# Mutating an antibody against a Rothia SMI1/KNR4 family protein

The antibody covered a largely helical surface of an SMI1/KNR4 family protein from Rothia. The target's C-terminal helix presented leucines among polar and acidic side chains, with a second helix and a short acidic strand also forming part of the site.

Target sequence: MTKLFDVSAEEAIYIDNSESILLKLSNEFSEVNIYFPKDNIQDFKDFITEKTQYIKLGFILGYSVIWKRKNSDIYLLIGDDESTWDVCFIMNKSTMLDILNEIEGLL

Starting antibody Fv: VH: QVQLVQSGAEVKKPGSSVKVSCKASGGDFGLSFISWVRQAPGQGLEYLGYIYGALEEARYNQKFKGRVTITADKSTSTAYMELSSLRSEDTAVYYCARHLLSFDPARRGEYWGQGTMVTVSS VL: DVVMTQSPLSLPVTLGQPASISCRSSQSLQTSGGINRLYWFQQRPGQSPRRLIYKASNRDSGVPDRFSGSGSGTDFTLKISRVEAEDVGVYYCMQHIQSIRTFGQGTKLEIK

Computed backbone of the complex, before any changes:
Amino acid sequence: MTKLFDVSAEEAIYIDNSESILLKLSNEFSEVNIYFPKDNIQDFKDFITEKTQYIKLGFILGYSVIWKRKNSDIYLLIGDDESTWDVCFIMNKSTMLDILNEIEGLL
Amino acid sequence: QVQLVQSGAEVKKPGSSVKVSCKASGGDFGLSFISWVRQAPGQGLEYLGYIYGALEEARYNQKFKGRVTITADKSTSTAYMELSSLRSEDTAVYYCARHLLSFDPARRGEYWGQGTMVTVSS
Amino acid sequence: DVVMTQSPLSLPVTLGQPASISCRSSQSLQTSGGINRLYWFQQRPGQSPRRLIYKASNRDSGVPDRFSGSGSGTDFTLKISRVEAEDVGVYYCMQHIQSIRTFGQGTKLEIK
Repeated sequence: MTKLFDVSAEEAIYIDNSESILLKLSNEFSEVNIYFPKDNIQDFKDFITEKTQYIKLGFILGYSVIWKRKNSDIYLLIGDDESTWDVCFIMNKSTMLDILNEIEGLL
Repeated sequence: QVQLVQSGAEVKKPGSSVKVSCKASGGDFGLSFISWVRQAPGQGLEYLGYIYGALEEARYNQKFKGRVTITADKSTSTAYMELSSLRSEDTAVYYCARHLLSFDPARRGEYWGQGTMVTVSS
Repeated sequence: DVVMTQSPLSLPVTLGQPASISCRSSQSLQTSGGINRLYWFQQRPGQSPRRLIYKASNRDSGVPDRFSGSGSGTDFTLKISRVEAEDVGVYYCMQHIQSIRTFGQGTKLEIK
């Protein structure tokens, strides 16, 4: 399907010294860098398996990132909350597969 | 424990299709990558593609684009690989392999099915 | 595609002696964070492949201490410190820097 982002994932240390995953989503016009703690993978599992449709996971510039399913797409929302966000990136299953594949390579 | 059990050997004619199944035991199928790898007699390993259980989204080796389809059924914890327009050079043992996405060392691992021999002959 | 080249392709070894298998890739397998996405597999005669080493140097569960992996970037090595009869088989390196993995040609280890 359409490739919306190039994806990479690497081990990193966040500003609070926690071991994290640095996830980079980029295309011709933009790059998004998300840090999330390695210990939060269990929370991600429930979102991945659609047991939840919403999760706060990871940080951009100290702000929480909200992952939200809407139909067959995944929205990344950065802002106050899911209703008053300032920036939104939209992903599809193809991008999500690439994210999971990059994370698998770190394990 | 985690096990992968594949469907039985098949003998096929050129031009037909084959669909190999791979049933995974274990409660985290949706968090698994299932890869397909084949090995022609006396030859090395060749990667066909993979699927992630929860997403129903697959990636394919470009060499096989258009002939291979990889699918998954979460309700039966089963992955499938279908290869169409079979040729004699497709004769091989086809393996599925499962990688469990987990930071928990006790749940990590890579597990392989027993292999499925597919023979293509006229 | 990333091409993986192994040497030697055939490796006769005397029991109890060391063995060394080389794997070279056409592109770096190292991420900017320093992770080498290179894996080693063993296939004993008549069996399915088994992963031995992940991320260049980490032994998988149940893999004996005599197996070790090393290298970075484009050059990697699998070493067996003392070859045992059960080590007979074919060894493959595999890259995961691209989403579609590719294997080396295999190295057949045999006892002299």

All structures and effects on binding described here were computed, not measured. Antibody residues carry the label VH or VL, and unlabelled residues belong to the target. Numbering is sequential along each chain. Each variant was made from, and compared with, the best design so far, called the reference.

## VH Phe33 to Lys and VL Gly33 to Pro

The first variant combined VH Phe33 to Lys with VL Gly33 to Pro. The phenylalanine, in CDR-H1, had rested against Leu100, Asn101 and Glu104, while the backbone of the CDR-L1 glycine hydrogen-bonded to Glu10.

The pair was predicted to destabilize the complex severely, and no reliable binding geometry emerged. Burying a charge could have been responsible, as could proline's lack of a backbone NH.

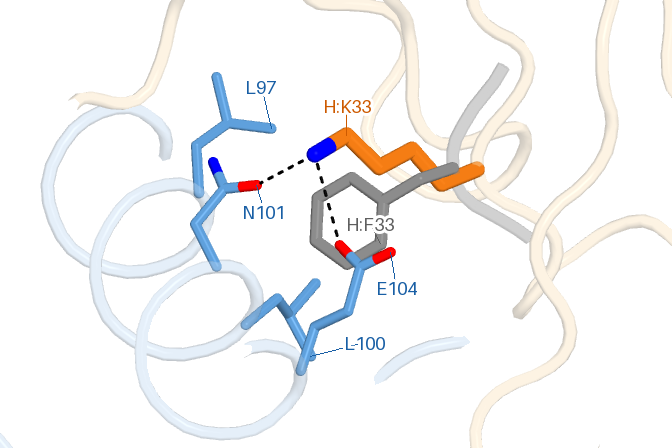
VH Phe33 to Lys beside Leu97, Leu100, Asn101 and Glu104, with the old side chain gray, the new one orange and target residues blue. Only one of the repeated predictions is pictured each time, with dashes for its possible hydrogen bonds; the discussion ignores those that don't recur across predictions.

## VH Leu55 to Asp

VH Leu55 in CDR-H2 was mutated to Asp. It had nestled among Met96, Leu97 and Leu100, with its backbone hydrogen-bonded to Lys93.

A large destabilization was predicted, and the antibody could not be placed with confidence. A carboxylate probably paid too much to shed its water against this hydrophobic patch.

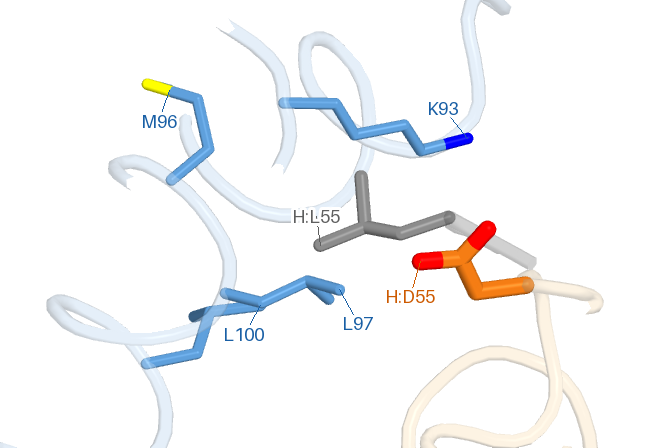
VH Leu55 to Asp, with target Lys93, Met96, Leu97 and Leu100.

## VL Gly33 to Thr

VL Gly33, whose backbone bonded to Glu10, became Thr.

This mutation was predicted to destabilize the complex, so the starting design remained the reference. The bound arrangement was too uncertain to interpret, but the loop may need a conformation that glycine adopts more easily than threonine or proline.

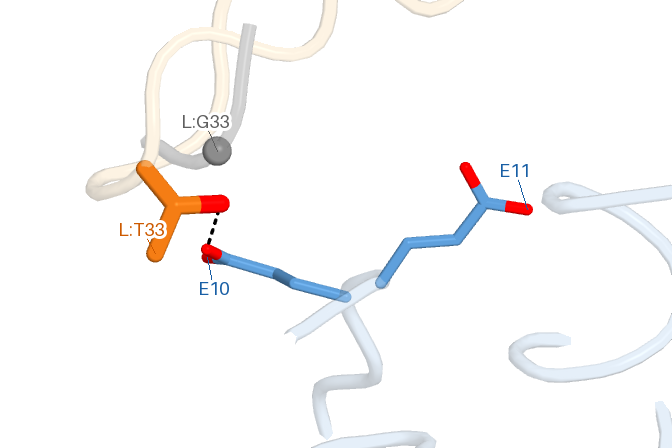
VL Gly33 to Thr near target Glu10 and Glu11.

## VL Arg101 to Lys

In CDR-L3, VL Arg101 was changed to Lys. The arginine had formed a hydrogen bond with the target's Asn101 and a salt bridge with Glu104.

The mutation was predicted to stabilize the complex and was carried forward. Lysine kept the salt bridge but lost the hydrogen bond, while VL His96 gained packing against Glu104 and VH Asp28 against Lys45. The smaller charged group may have let its neighbours settle more closely around Glu104.

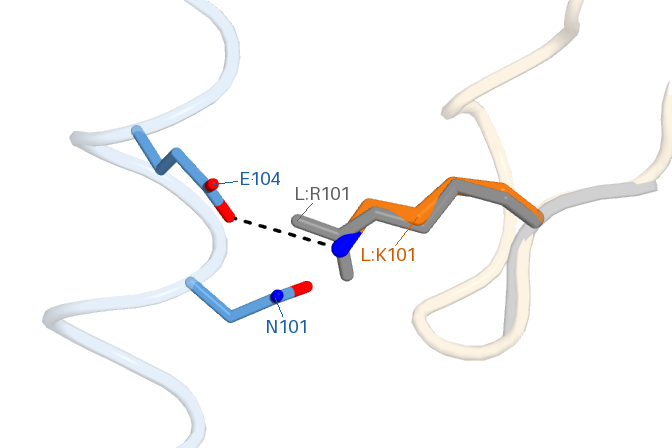
VL Arg101 to Lys, with target Asn101 and Glu104.

## VH His99 to Lys

VH His99 in CDR-H3 was mutated to Lys. In the reference it hydrogen-bonded to Glu104 and lay against both that residue and Leu107.

The prediction was a more stable complex, and this variant became the reference. Lysine preserved the packing and formed a salt bridge with Glu104, which suggests that a full positive charge suited the site better than a mostly neutral histidine. VH Tyr50 also gained a hydrogen bond to Asn101, and VH Leu101 gained contact with Ile41 and a backbone hydrogen bond to Lys45. Losses included the bond from VH Leu55 to Lys93.

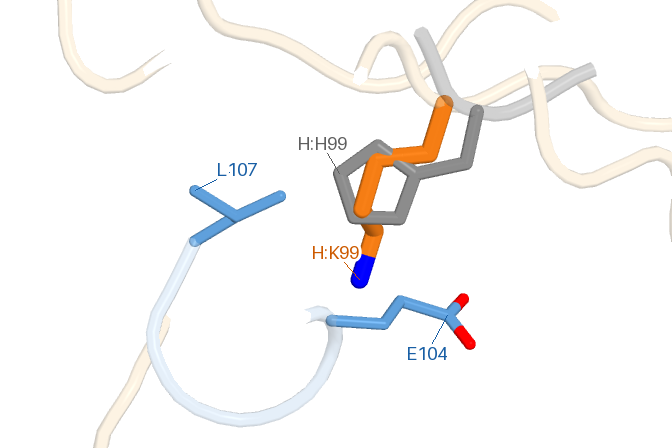
VH His99 to Lys beside target Glu104 and Leu107.

## VH Ala54 to Ser and VH Arg59 to Tyr

Two CDR-H2 mutations came together, VH Ala54 to Ser and VH Arg59 to Tyr. The alanine had touched Thr49. The arginine had hydrogen-bonded to the side chain and backbone of Ser94, leaned on Leu97 and formed a salt bridge with Asp98.

Together they were predicted to destabilize the complex greatly. Serine shifted to Ile48, and tyrosine found no lasting partner. Loss of the arginine's polar network was the likelier cause, although neither mutation was tested alone.

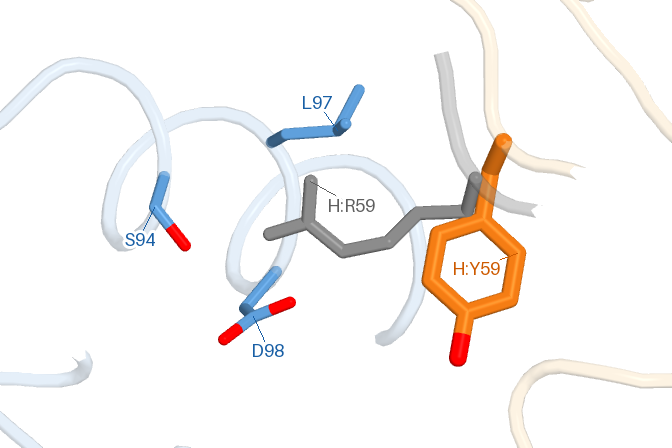
VH Arg59 to Tyr, with target Ser94, Leu97 and Asp98.

## VL Ile35 to Glu

VL Ile35, a CDR-L1 residue that only grazed Glu10, Glu11 and Leu106, was changed to Glu.

Predicted stability was about the same, and the mutation was not kept. The glutamate lay against the like-charged Glu11, and a few contacts elsewhere disappeared, including that of VH Lys99 with Leu107. Water at the rim of the interface may have softened the repulsion.

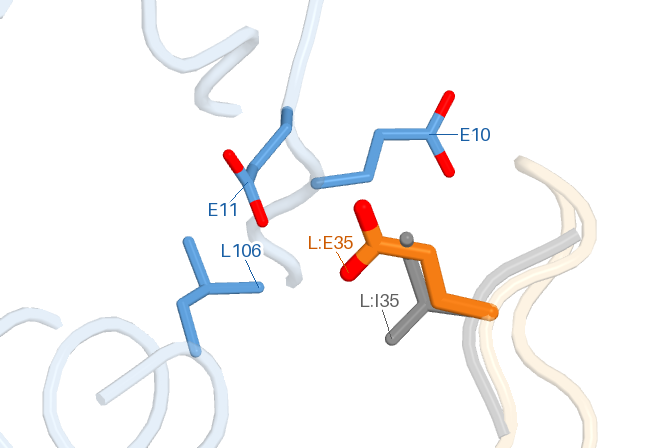
VL Ile35 to Glu near target Glu10, Glu11 and Leu106.

## VH Arg108 to Trp

VH Arg108 in CDR-H3 became Trp. The arginine had hydrogen-bonded to the backbone of Leu106 and rested on Leu107, the last residue of the target sequence.

The variant was predicted to form a less stable complex. Tryptophan retained the Leu107 contact but not the hydrogen bond. A flexible, positive donor probably suited the exposed carbonyls at the end of the helix better.

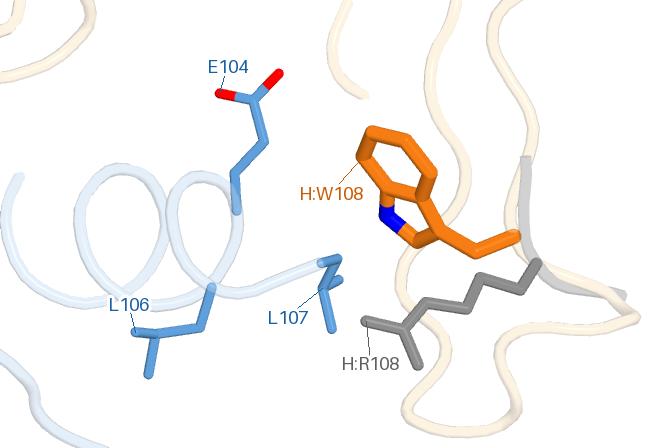
VH Arg108 to Trp, with target Glu104, Leu106 and Leu107.

## VH Ser102 to Gly

VH Ser102, also in CDR-H3, was mutated to Gly. It had made only glancing contact with Lys45 and Leu107.

The predicted destabilization was large. Glycine brushed Ile41 and Leu107, VH Leu101 lost its packing against Lys45, and VH Tyr50 lost its bond to Asn101, though VH Leu55 regained its bond to Lys93. These shifts did not clearly explain so large an effect; glycine may have made the loop too flexible.

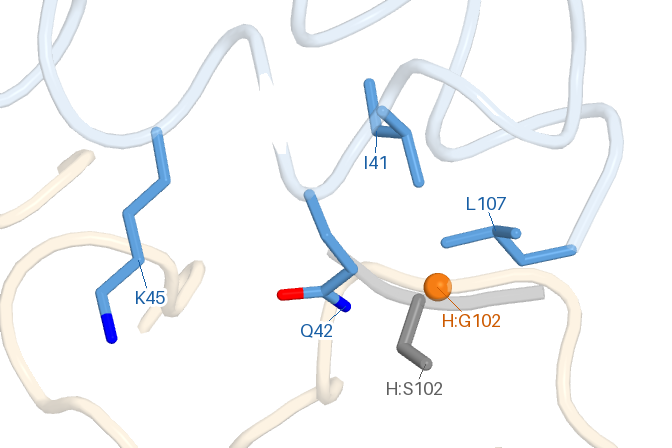
VH Ser102 to Gly, with target Ile41, Gln42, Lys45 and Leu107.

## VH Tyr50 to Arg

In CDR-H2, VH Tyr50 was changed to Arg. It had lain across Leu97 and Asn101 and hydrogen-bonded to the latter.

This was predicted to destabilize the complex strongly. Arginine still bonded to Asn101, but the packing vanished, as did the contacts of VH Leu31 with Thr49 and VH Leu55 with Met96. A new salt bridge between VH Asp28 and Lys45 apparently could not make up for the aromatic ring's fit against the helix.

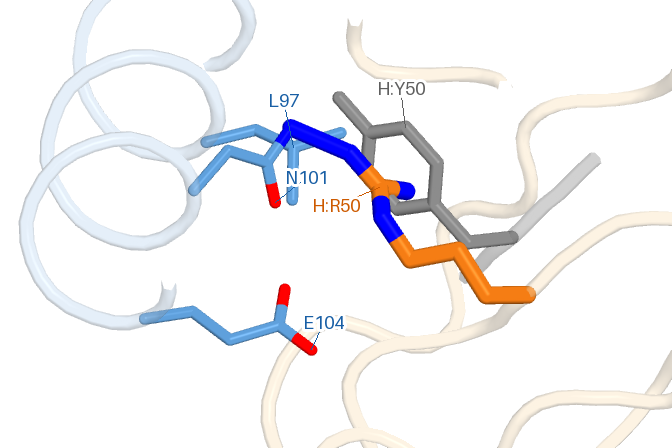
VH Tyr50 to Arg beside target Leu97, Asn101 and Glu104.

## VH Leu31 to Trp

VH Leu31 in CDR-H1, which touched Lys45 and Thr49, became Trp.

Destabilization of the complex was predicted. Tryptophan spread over Ile41, Phe44, Lys45 and Ile48, but VH Leu101 lost its Ile41 contact and its backbone bond to Lys45, and VH Tyr50 lost its bond to Asn101. The large ring seems to have won its contacts by displacing a well-placed neighbour.

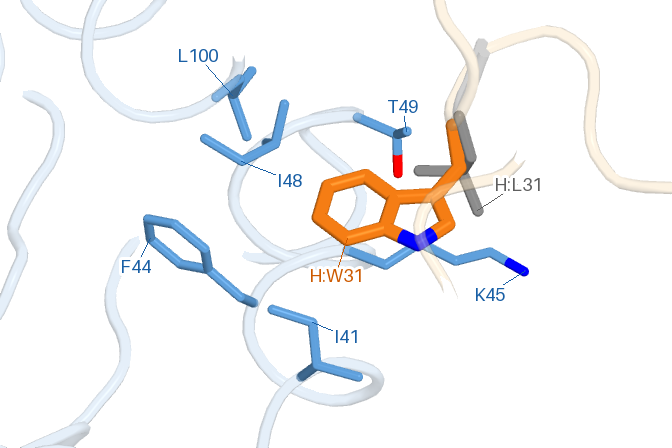
VH Leu31 to Trp among target Ile41, Phe44, Lys45, Ile48, Thr49 and Leu100.

## VH Tyr52 to Phe and VH Gly53 to Pro

This variant paired VH Tyr52 to Phe with VH Gly53 to Pro in CDR-H2. The tyrosine had sat against Ile48 and Leu100, whereas the glycine had no persistent contact with the target.

The pair was predicted to stabilize the complex, and both mutations entered the reference. Phenylalanine kept only the Leu100 contact, and proline stayed off the target. VH Leu55 recovered its backbone bond to Lys93, and VH Phe103 traded Ile103 for Ile41. Removing a hydroxyl near hydrophobic residues, stiffening the loop, or both may have helped.

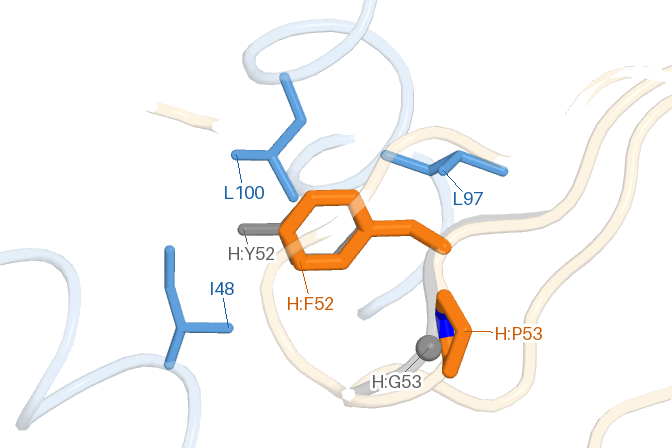
VH Tyr52 to Phe and VH Gly53 to Pro, with target Ile48, Leu97 and Leu100.

## VL Ile35 to Glu, revisited

VL Ile35 to Glu was repeated on the new reference, where the isoleucine still skimmed Glu10, Glu11 and Leu106.

Again it was predicted neither to stabilize nor to destabilize the complex appreciably, and the reference stood. The glutamate touched Glu10 and hydrogen-bonded to the backbone of Glu11. Its proximity to Glu11's charge, and VL Arg37's loss of packing and a hydrogen bond at Glu102, may have offset those gains.

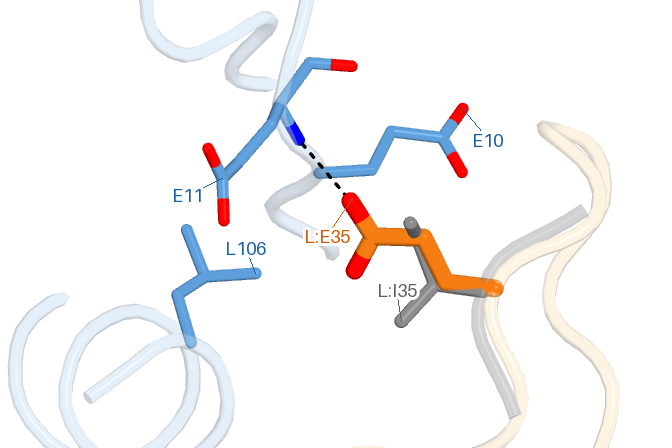
VL Ile35 to Glu, with target Glu10, Glu11 and Leu106.

## VH Ser102 to Val

VH Ser102, still in faint contact with Lys45 and Leu107, was mutated to Val.

Predicted stability hardly changed, and serine was retained. Valine made the same light contacts, while VH Phe103 regained Ile103. Taken with the glycine variant, this suggested that the position needed a side chain to restrain the backbone more than it needed a hydroxyl.

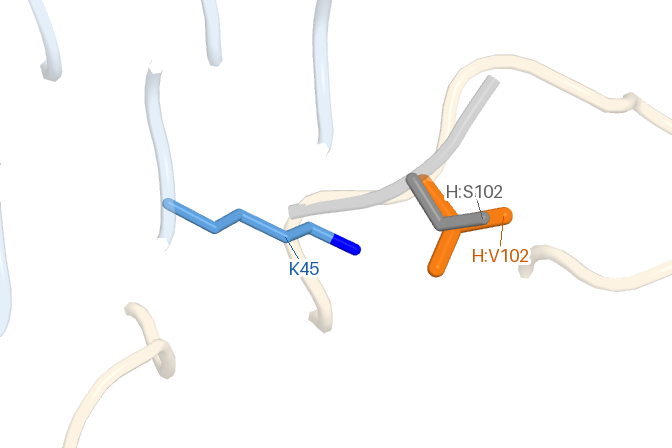
VH Ser102 to Val near target Lys45.

## VH Lys99 to Ile and VH Phe103 to Val

CDR-H3 received both VH Lys99 to Ile and VH Phe103 to Val. The lysine had paired with Glu104 and touched Leu107, and the phenylalanine had reached Ile21, Lys38, Ile41 and Leu107.

The combination was predicted to destabilize the complex sharply. Isoleucine touched Glu104 without a salt bridge, and valine reached only Ile41 and Leu107. The lost charge and the reduced hydrophobic reach were both plausible causes, and their shares could not be separated.

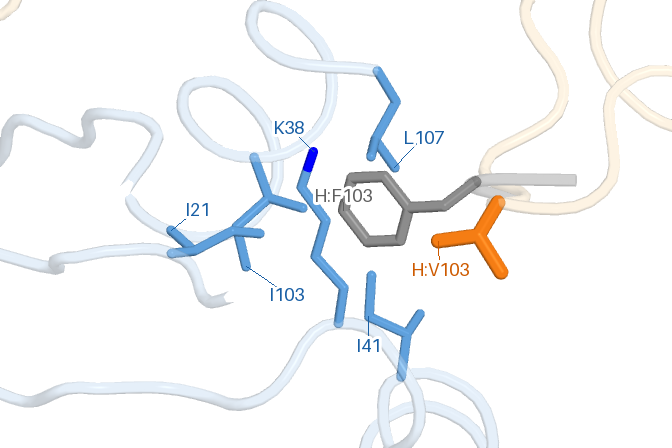
VH Phe103 to Val, with target Ile21, Lys38, Ile41, Ile103 and Leu107.

## VH Phe33 to Tyr and VL Arg37 to Val

VH Phe33 to Tyr was combined with VL Arg37 to Val. The phenylalanine had rested on Leu100 and Glu104. The CDR-L1 arginine had hydrogen-bonded to the backbones of Ala9 and Glu102, formed a salt bridge with Glu102 and touched Gly105.

A much less stable complex was predicted, and neither mutation was kept. Tyrosine preserved the ring's contacts and added a hydrogen bond to the backbone of Leu100. Valine scarcely reached Gly105, and VL Thr31 let go of Glu10. This pointed to the lost arginine network, though a cost from the tyrosine could not be excluded.

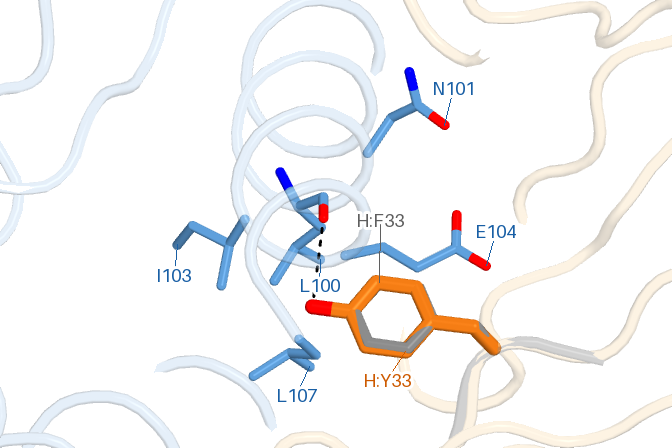
VH Phe33 to Tyr, with target Leu100, Asn101, Ile103, Glu104 and Leu107.

## The resulting design

The best design carried VL Arg101 to Lys, VH His99 to Lys, VH Tyr52 to Phe and VH Gly53 to Pro. Together these mutations were predicted to stabilize the complex greatly relative to the start, and the interface was modelled with confidence.

Final sequence: VH: QVQLVQSGAEVKKPGSSVKVSCKASGGDFGLSFISWVRQAPGQGLEYLGYIFPALEEARYNQKFKGRVTITADKSTSTAYMELSSLRSEDTAVYYCARKLLSFDPARRGEYWGQGTMVTVSS VL: DVVMTQSPLSLPVTLGQPASISCRSSQSLQTSGGINRLYWFQQRPGQSPRRLIYKASNRDSGVPDRFSGSGSGTDFTLKISRVEAEDVGVYYCMQHIQSIKTFGQGTKLEIK

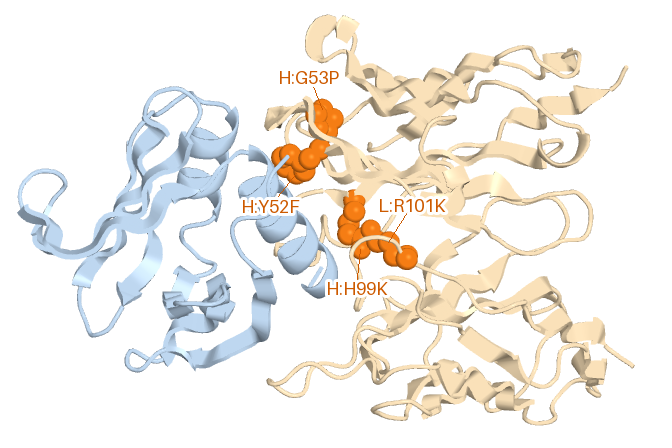
The whole final complex, with the target pale blue, the antibody pale orange and the side chains that differ from the start as orange spheres.

## What this target wants from a binder

The predictions favored positive side chains along the acidic C-terminal helix. The clearest evidence was for lysines at VH 99 and VL 101, both facing Glu104, and for arginine at VH 108 near the helix end. Arginines at VH 59 and VL 37, facing Asp98 and Glu102, also appeared important, though each was replaced only alongside another mutation.

Around these charges, the favored design used hydrophobic packing: VH Phe33, VH Tyr50 and VH Leu55 over the Leu97 and Leu100 patch, VH Leu31 and VH Leu101 against the second helix, and VH Phe103 reaching toward Ile21. Loop shape also seemed to count, with glycine preferred at VL 33, serine or valine at VH 102, and phenylalanine together with proline at VH 52 and VH 53.

The predictions argued against placing charges on the hydrophobic patch, tryptophan at VH 31 or VH 108, or glycine at VH 102. Glutamate at VL 35, on the rim, was tolerated but offered no predicted gain.